Reading an antibody interface on an actinomycete oxidase-domain protein

The surface this antibody covers is mostly helical, with charged side chains set among small and nonpolar ones and a short piece of strand alongside. It belongs to a pyridoxamine 5'-phosphate oxidase N-terminal domain-containing protein from Actinomycetes. Every structure and outcome here is a prediction, with no binding measurement behind it.

The target sequence is: MTAVIPDSAFGARVRGRLARERVIWLTTVGADGTPQPNPVWFLWEGGDSLLIYNRANARRLAHLRRGPQVSLHFDTDGAGGDVVVFKGEARILEGHLLAGGVPGYIGKYRDQIAGWGVEKFEQDYPIAMRVRLISLRGF

The starting antibody Fv is: VH: EVQLVESGAEVKKPGSSVKVSCKASGYTFTSYDIHWVRQAPGQGLEWMGGIFPNIKFAYYAQKFQGRVTITADESTSTAYMELSSLRSEDTAVYYCARVDYKEYDYLDVWGQGTTVTVSS VL: QSALTQPASVSGSLGQSVTISCTGTSSDSLGYYFVSWYQQHPGKAPNLMIYEKYRAKGVSNRFSGSKSGNTASLTISGLQAEDEADYYCSSSFYSVPHVFGGGTKLTVL

Predicted starting complex, target first:
Amino acid sequence: MTAVIPDSAFGARVRGRLARERVIWLTTVGADGTPQPNPVWFLWEGGDSLLIYNRANARRLAHLRRGPQVSLHFDTDGAGGDVVVFKGEARILEGHLLAGGVPGYIGKYRDQIAGWGVEKFEQDYPIAMRVRLISLRGF
Amino acid sequence: EVQLVESGAEVKKPGSSVKVSCKASGYTFTSYDIHWVRQAPGQGLEWMGGIFPNIKFAYYAQKFQGRVTITADESTSTAYMELSSLRSEDTAVYYCARVDYKEYDYLDVWGQGTTVTVSS
Amino acid sequence: QSALTQPASVSGSLGQSVTISCTGTSSDSLGYYFVSWYQQHPGKAPNLMIYEKYRAKGVSNRFSGSKSGNTASLTISGLQAEDEADYYCSSSFYSVPHVFGGGTKLTVL
Repeated sequence: MTAVIPDSAFGARVRGRLARERVIWLTTVGADGTPQPNPVWFLWEGGDSLLIYNRANARRLAHLRRGPQVSLHFDTDGAGGDVVVFKGEARILEGHLLAGGVPGYIGKYRDQIAGWGVEKFEQDYPIAMRVRLISLRGF
Repeated sequence: EVQLVESGAEVKKPGSSVKVSCKASGYTFTSYDIHWVRQAPGQGLEWMGGIFPNIKFAYYAQKFQGRVTITADESTSTAYMELSSLRSEDTAVYYCARVDYKEYDYLDVWGQGTTVTVSS
Repeated sequence: QSALTQPASVSGSLGQSVTISCTGTSSDSLGYYFVSWYQQHPGKAPNLMIYEKYRAKGVSNRFSGSKSGNTASLTISGLQAEDEADYYCSSSFYSVPHVFGGGTKLTVL
């Protein structure tokens, strides 16, 4: 479908990171124009789609009122290698299922939410956001 | 040694329910998932659903949503699968299997299977 | 998720190699999912053989798995009579959903 992630050794590595990484850095732009990076949990839905759940008062939600453009990146290998950076467009999903209605998301984070439980997580992170990946750069 | 031991064979009438147990031993029960997979005579494997016991979260294949209930009892290290409103096409062998989800997902240990026959 | 397509049967002679394919129904779907392979002899429960490219504990090095694009493959070298069985691929993502292929009957000639 989309060619955002190439059919190459790099693309295979990027798909592996999307499938297995627990955290990605999501950067939104604040009202004063300052980029605001935050670590977030995410579920890769295949292709070019990431699903993120947010607290109702997360400042990044207000940032998106200015425009949907975001940047996302993984940590490097600690020496500036294995670089994966996306441009994306984020949107808040009206009426989307809470996390408990997305078993893949719960499965990915089951160990991290074990102390809270699914209901508590849903109460704390009720706002669904989907990021469409637009372009990829790295090495 | 890791083992999953299922309850014995069942013969049921259409419209009734069956509850199959899966007793786990040899590992920490809450550190792995339990899935249920069935196989009708002469047919392939069909996934029904599973449970994350550490958060008591059950999930189901769409085909079985509303008819299957999967539960787990940590104190006895036992998972259960209950299928209601049985039909003749539910005649199958029902397997429980343990999922190792640490790096990848795979069904590393299987129960011996429970034969459920639905007939009038 | 997507159905997985396997050939209904394959055959090979003792000592030869065979490859069983497993293909997803949408582009890149197996690149997204974790893939595993199961062997089932008649009247027995399935046994895990391969997960991604790794052999399960106790599985002979005659068995190997690979995945490229939308196709996963199980290769069995040095065929032996005991390899005659049904073989299933499966795909999953964080335990949900699991999808099984239709199964492949391997006949050793």

Numbering runs sequentially along each chain. Binder residues are marked VH or VL, and unmarked residues belong to the target.

At the start, VH lies along the target from Gly100 to Val118, with VH Asp33 forming a salt bridge to Arg110. VL meets part of that same stretch and reaches across to Arg15, Ala19, Arg20 and the strand residues Leu43 and Trp44. Each design is made from the running best and compared with it.

What happens with VH F52V, VH I55W and VL S27W? VH Phe52 rests on Ile106, Gly107 and Arg110, VH Ile55 meets Arg110, Ile113 and Ala114, and VL Ser27 has no regular partner on the target.

The design ranks far lower, and its placement on the target is uncertain. Shrinking one contacting side chain while enlarging a nearby one may spoil the fit to the helix.

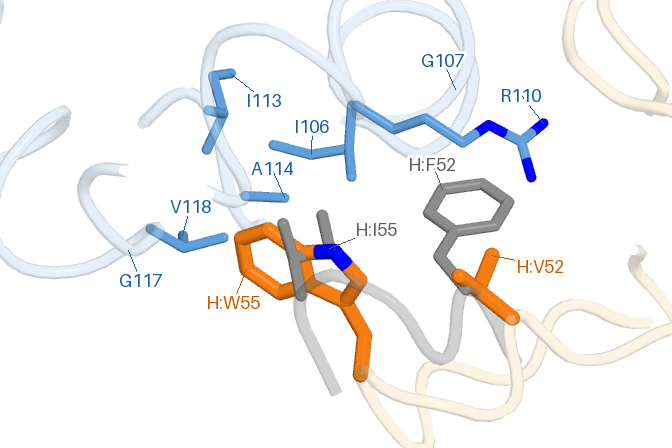
VH I55W and F52V near target Ile106, Arg110 and Ala114, with old side chains gray, new ones orange and target residues blue. Only one of the repeated predictions is pictured each time, with dashes for its possible hydrogen bonds; the text follows the consensus of the predictions, so the two can differ.

How do VH N54I, VH I55V and VL F34Y fare? VH Asn54 hydrogen-bonds to Asp111, VH Ile55 touches Arg110, Ile113 and Ala114, and VL Phe34 leans on Arg20.

The modelled interface improves, and this becomes the running best. VH Ile54 trades the hydrogen bond for contact with Arg110 and Ala114, while VH Val55 adds Val118 to its partners. VL Tyr34 only grazes Arg20, VH Phe57 leaves Val118, and VL Tyr32 leaves Glu45. Nonpolar cover around Ala114 may explain the gain, though no edit can be credited alone.

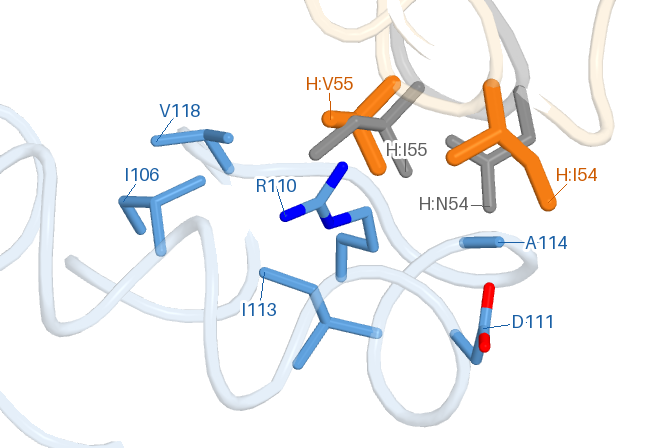
VH I55V and N54I beside target Arg110, Asp111, Ala114 and Val118.

What follows from VH F52Y, VH V55D and VL F93Y? VH Phe52 covers Ile106, Gly107 and Arg110, VH Val55 meets Arg110, Ile113, Ala114 and Val118, and VL Phe93 touches Ala19 and Leu43.

The predicted effect is strongly negative, and no reliable arrangement of the complex emerges. A carboxylate is probably costly on that largely nonpolar patch, and the added hydroxyls may lack room.

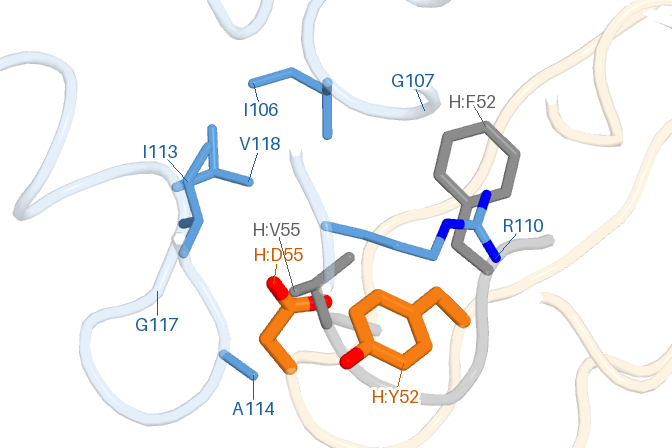
VH F52Y and V55D with target Gly107, Arg110, Ile113 and Val118.

Does VH E103D matter, where VH Glu103 makes no lasting contact with the target?

The ranking is essentially unchanged, and the edit is not kept. Aspartate preserves the charge and likewise finds no steady partner.

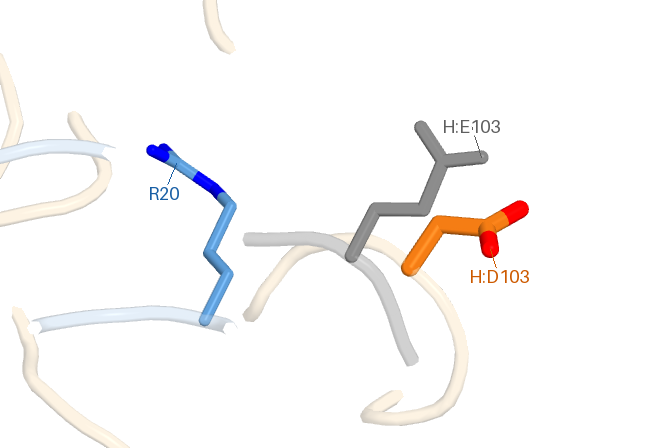
VH E103D with target Arg20.

What about VH F52Y, I54E and E103Q together? VH Phe52 sits against Ile106, Gly107 and Arg110, VH Ile54 against Arg110 and Ala114, and VH Glu103 has no consistent contact.

This combination is predicted to weaken binding greatly, leaving the new contacts unclear. Glutamate could in principle pair with Arg110, but it may also repel Asp111 and give up nonpolar contact. VH F52Y is again a possible cause.

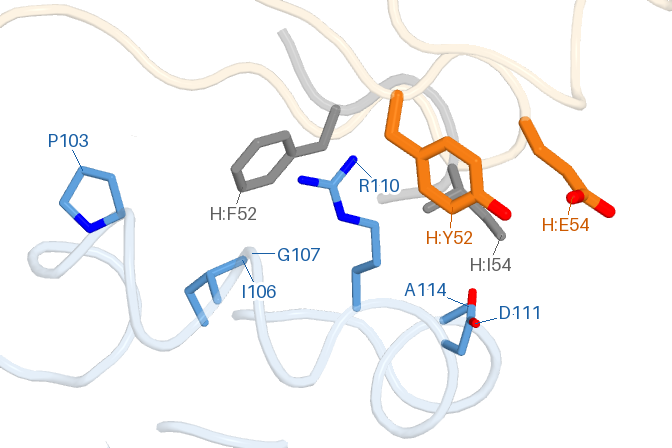
VH F52Y and I54E near target Ile106, Arg110, Asp111 and Ala114.

What does VL F93L do on its own, replacing a ring that lies on Ala19 and Leu43?

The design ranks higher, and the edit is carried forward. VL Leu93 keeps Ala19 and lets go of Leu43, while VL Tyr32 gains contact with Ala19. The smaller side chain may let the neighbouring loop settle closer.

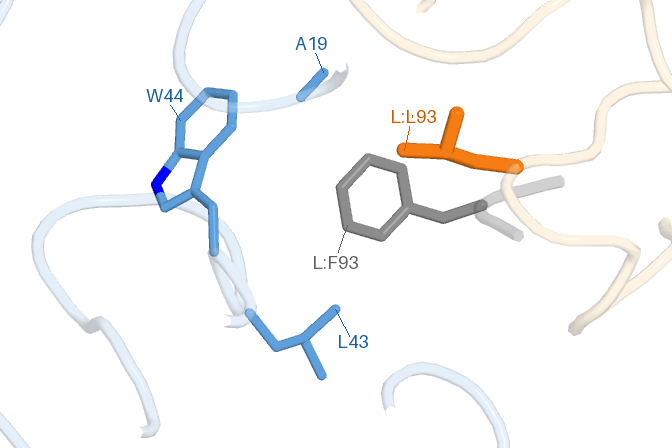
VL F93L beside target Ala19, Leu43 and Trp44.

How does the interface respond to VL Y34N, Y94D and S95N? VL Tyr34 now rests on Arg20, and VL Ser95 hydrogen-bonds to Arg110. VL Tyr94 lies against Leu43, Gly107 and Lys108, hydrogen-bonds to the backbone of Ala19, and makes a backbone hydrogen bond to Arg110.

The modelled interface deteriorates sharply, and the binder cannot be placed with confidence. Short polar side chains probably cannot fill the space the two rings leave.

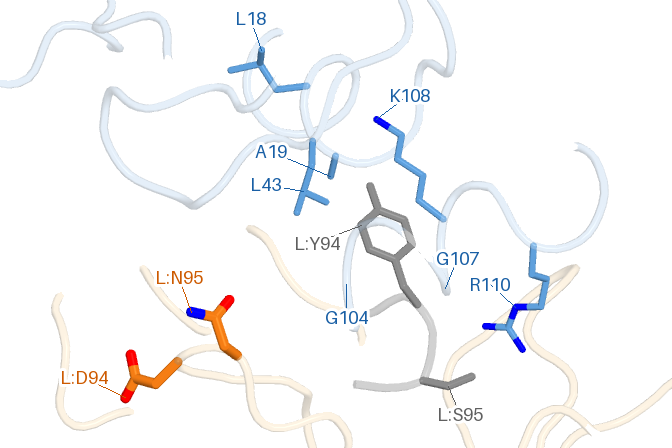
VL Y94D and S95N laid onto the earlier design's pose, near target Ala19, Leu43, Lys108 and Arg110.

Where do VH F52Q, VH F57T and VL Y94L lead? VH Phe52 contacts Ile106, Gly107 and Arg110, VH Phe57 contacts Gly100, Pro103, Ile106 and Val118, and VL Tyr94 links Ala19 and Leu43 with Gly107, Lys108 and Arg110.

They lead to a far lower ranking, with no dependable geometry. Three aromatic rings go at once, and their broad faces probably suit a surface where glycines leave the backbone exposed.

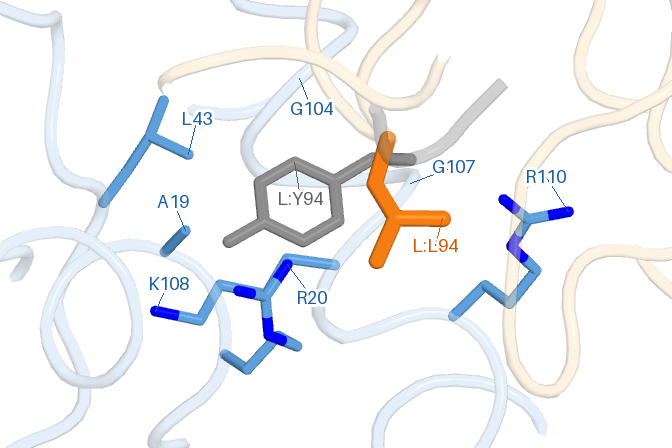
VL Y94L laid onto the earlier design's pose, with target Ala19, Leu43, Gly107 and Lys108.

What is the effect of VH I54F, VH Y59W and VL Y94Q? VH Ile54 touches Arg110 and Ala114, VH Tyr59 touches Pro103, and VL Tyr94 spans from Ala19 to Gly107 and Lys108.

Binding is predicted to weaken by a wide margin, and the contacts cannot be read reliably. Glutamine can hydrogen-bond but lacks tyrosine's ring, and the two bulkier VH residues may crowd the helix.

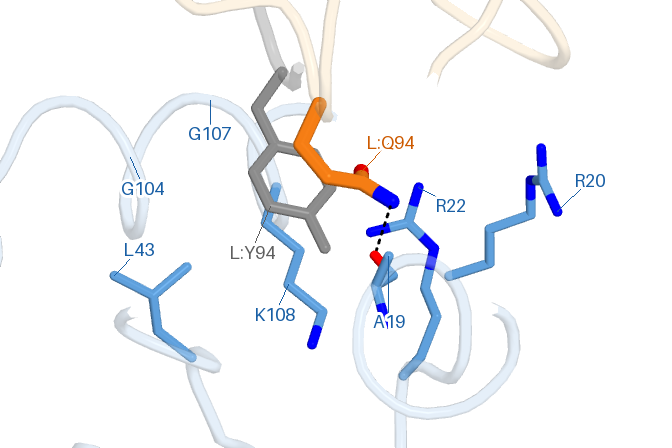
VL Y94Q among target Ala19, Leu43, Gly107 and Lys108.

And VL Y34V, Y94F and S95G? VL Tyr34 contacts Arg20, VL Tyr94 bonds to Ala19 and Arg110 while touching Leu43, Gly107 and Lys108, and VL Ser95 bonds to Arg110.

The predicted effect is negative. VL Phe94 retains Gly107, Lys108 and the backbone bond to Arg110, but loses Leu43 and the bond to Ala19. VL Val34 and VL Gly95 merely brush their old partners. This suggests that the ring does part of tyrosine's job and the hydroxyl adds to it, although the other edits may share the cost.

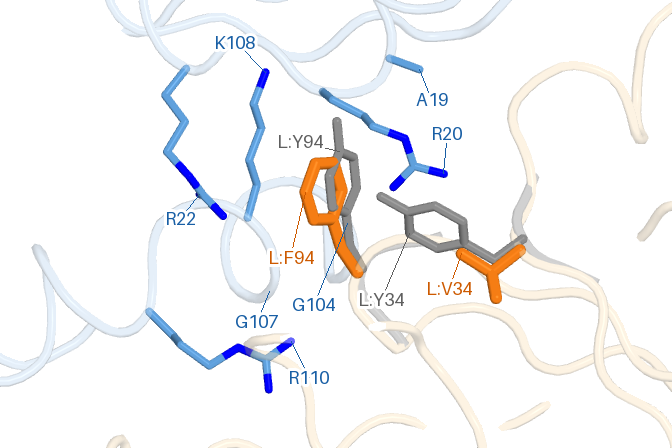
VL Y94F and Y34V with target Ala19, Arg20, Gly107 and Lys108.

What comes of VH D33N, VH Y101F and VL S95N? VH Asp33 pairs with Arg110, VH Tyr101 lies on Arg110 and Asp111 and hydrogen-bonds to the latter, and VL Ser95 hydrogen-bonds to Arg110.

The modelled interface deteriorates severely, with no trustworthy position for the binder. The likely reason is disruption of the polar network around Arg110 and Asp111, which loses both a negative charge and a hydrogen-bonding hydroxyl from VH.

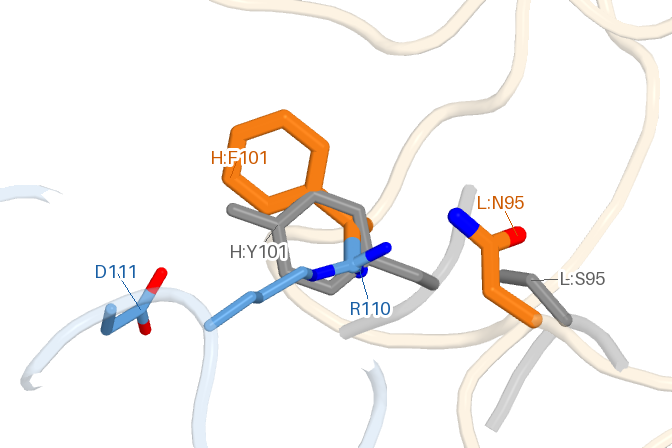
VH Y101F and VL S95N beside target Arg110 and Asp111.

Does VL S29V make a difference, given that VL Ser29 has no stable hold on the target?

The predicted effect is neutral, so the running best stands. Valine does not engage the target either.

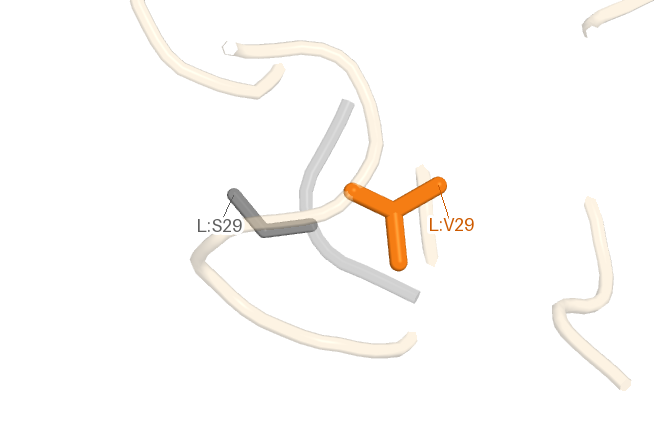
VL S29V, with no target residue near enough to draw.

How about VH L107M, at a leucine with no persistent target contact?

The design ranks about level, and the edit is dropped. Methionine is similarly nonpolar and picks up no partner on the target.

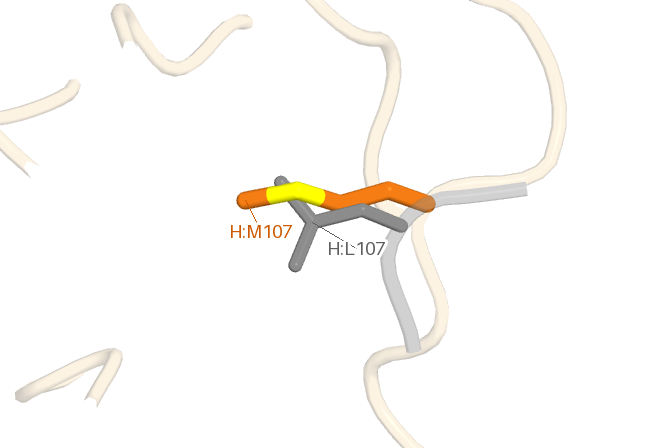
VH L107M, with no target residue within drawing range.

What do VH V99L, VL S29V and VL P97N do together, when none of the old residues steadily touches the target?

They are predicted to strengthen binding, and all three are kept. The new residues also lack steady contacts, but VL Tyr32 gains Arg15 and VH Val55 loses Arg110. These contacts do not clearly explain the gain. Since VL S29V is neutral alone, the other edits or the combination may act by adjusting loop shape.

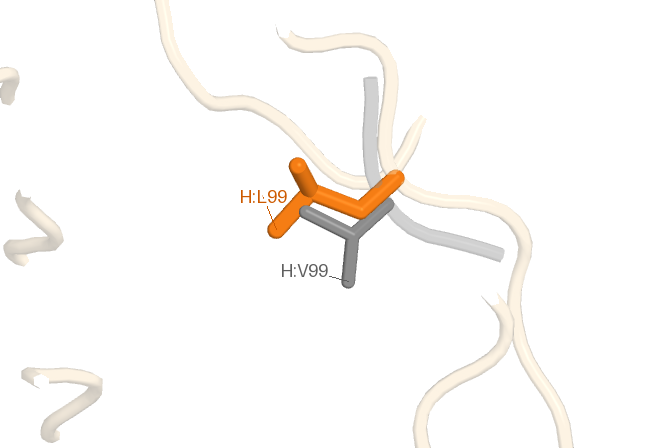
VH V99L, with no target residue close enough to show.

That design is the overall best. It carries VH N54I, I55V and V99L with VL S29V, F34Y, F93L and P97N, ranks far higher than the start, and has a confidently predicted interface.

Its sequence is: VH: EVQLVESGAEVKKPGSSVKVSCKASGYTFTSYDIHWVRQAPGQGLEWMGGIFPIVKFAYYAQKFQGRVTITADESTSTAYMELSSLRSEDTAVYYCARLDYKEYDYLDVWGQGTTVTVSS VL: QSALTQPASVSGSLGQSVTISCTGTSSDVLGYYYVSWYQQHPGKAPNLMIYEKYRAKGVSNRFSGSKSGNTASLTISGLQAEDEADYYCSSSLYSVNHVFGGGTKLTVL

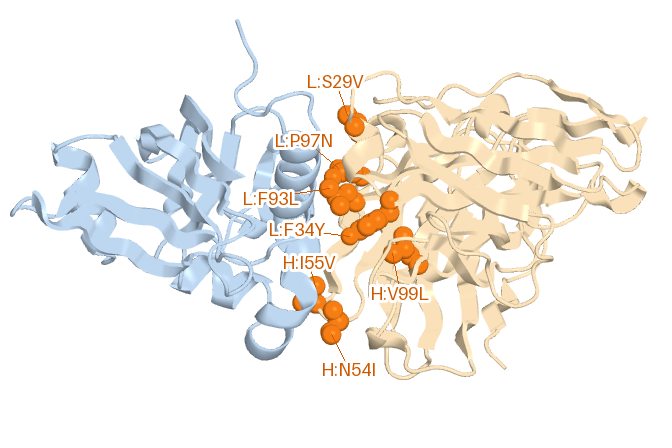
The whole final complex, with the target pale blue, the binder pale orange and side chains that differ from the start as orange spheres.

The predictions favor a binder that gives this target's charges polar partners: an acid at VH Asp33 for Arg110, another at VL Asp28 for Arg15, and hydrogen bonds from VH Tyr101 to Asp111 and from VL Tyr34 to Arg20. Along the helical surface they favor aromatic rings at VH Phe52 and VH Phe57, with branched nonpolar side chains at VH Ile54, VH Val55 and VL Val96. Near Ala19, they favor VL Tyr94 with both ring and hydroxyl, VL Tyr32 lying across Arg15, Ala19 and Trp44, and leucine over phenylalanine at VL position 93.

They disfavor designs that replace VH Phe52 or VL Tyr94, put acids at VH positions 54 or 55, or strip the polar partners from Arg110 and Asp111. Each of these cautions rests on edits made in combination, so the share of any one position remains an inference.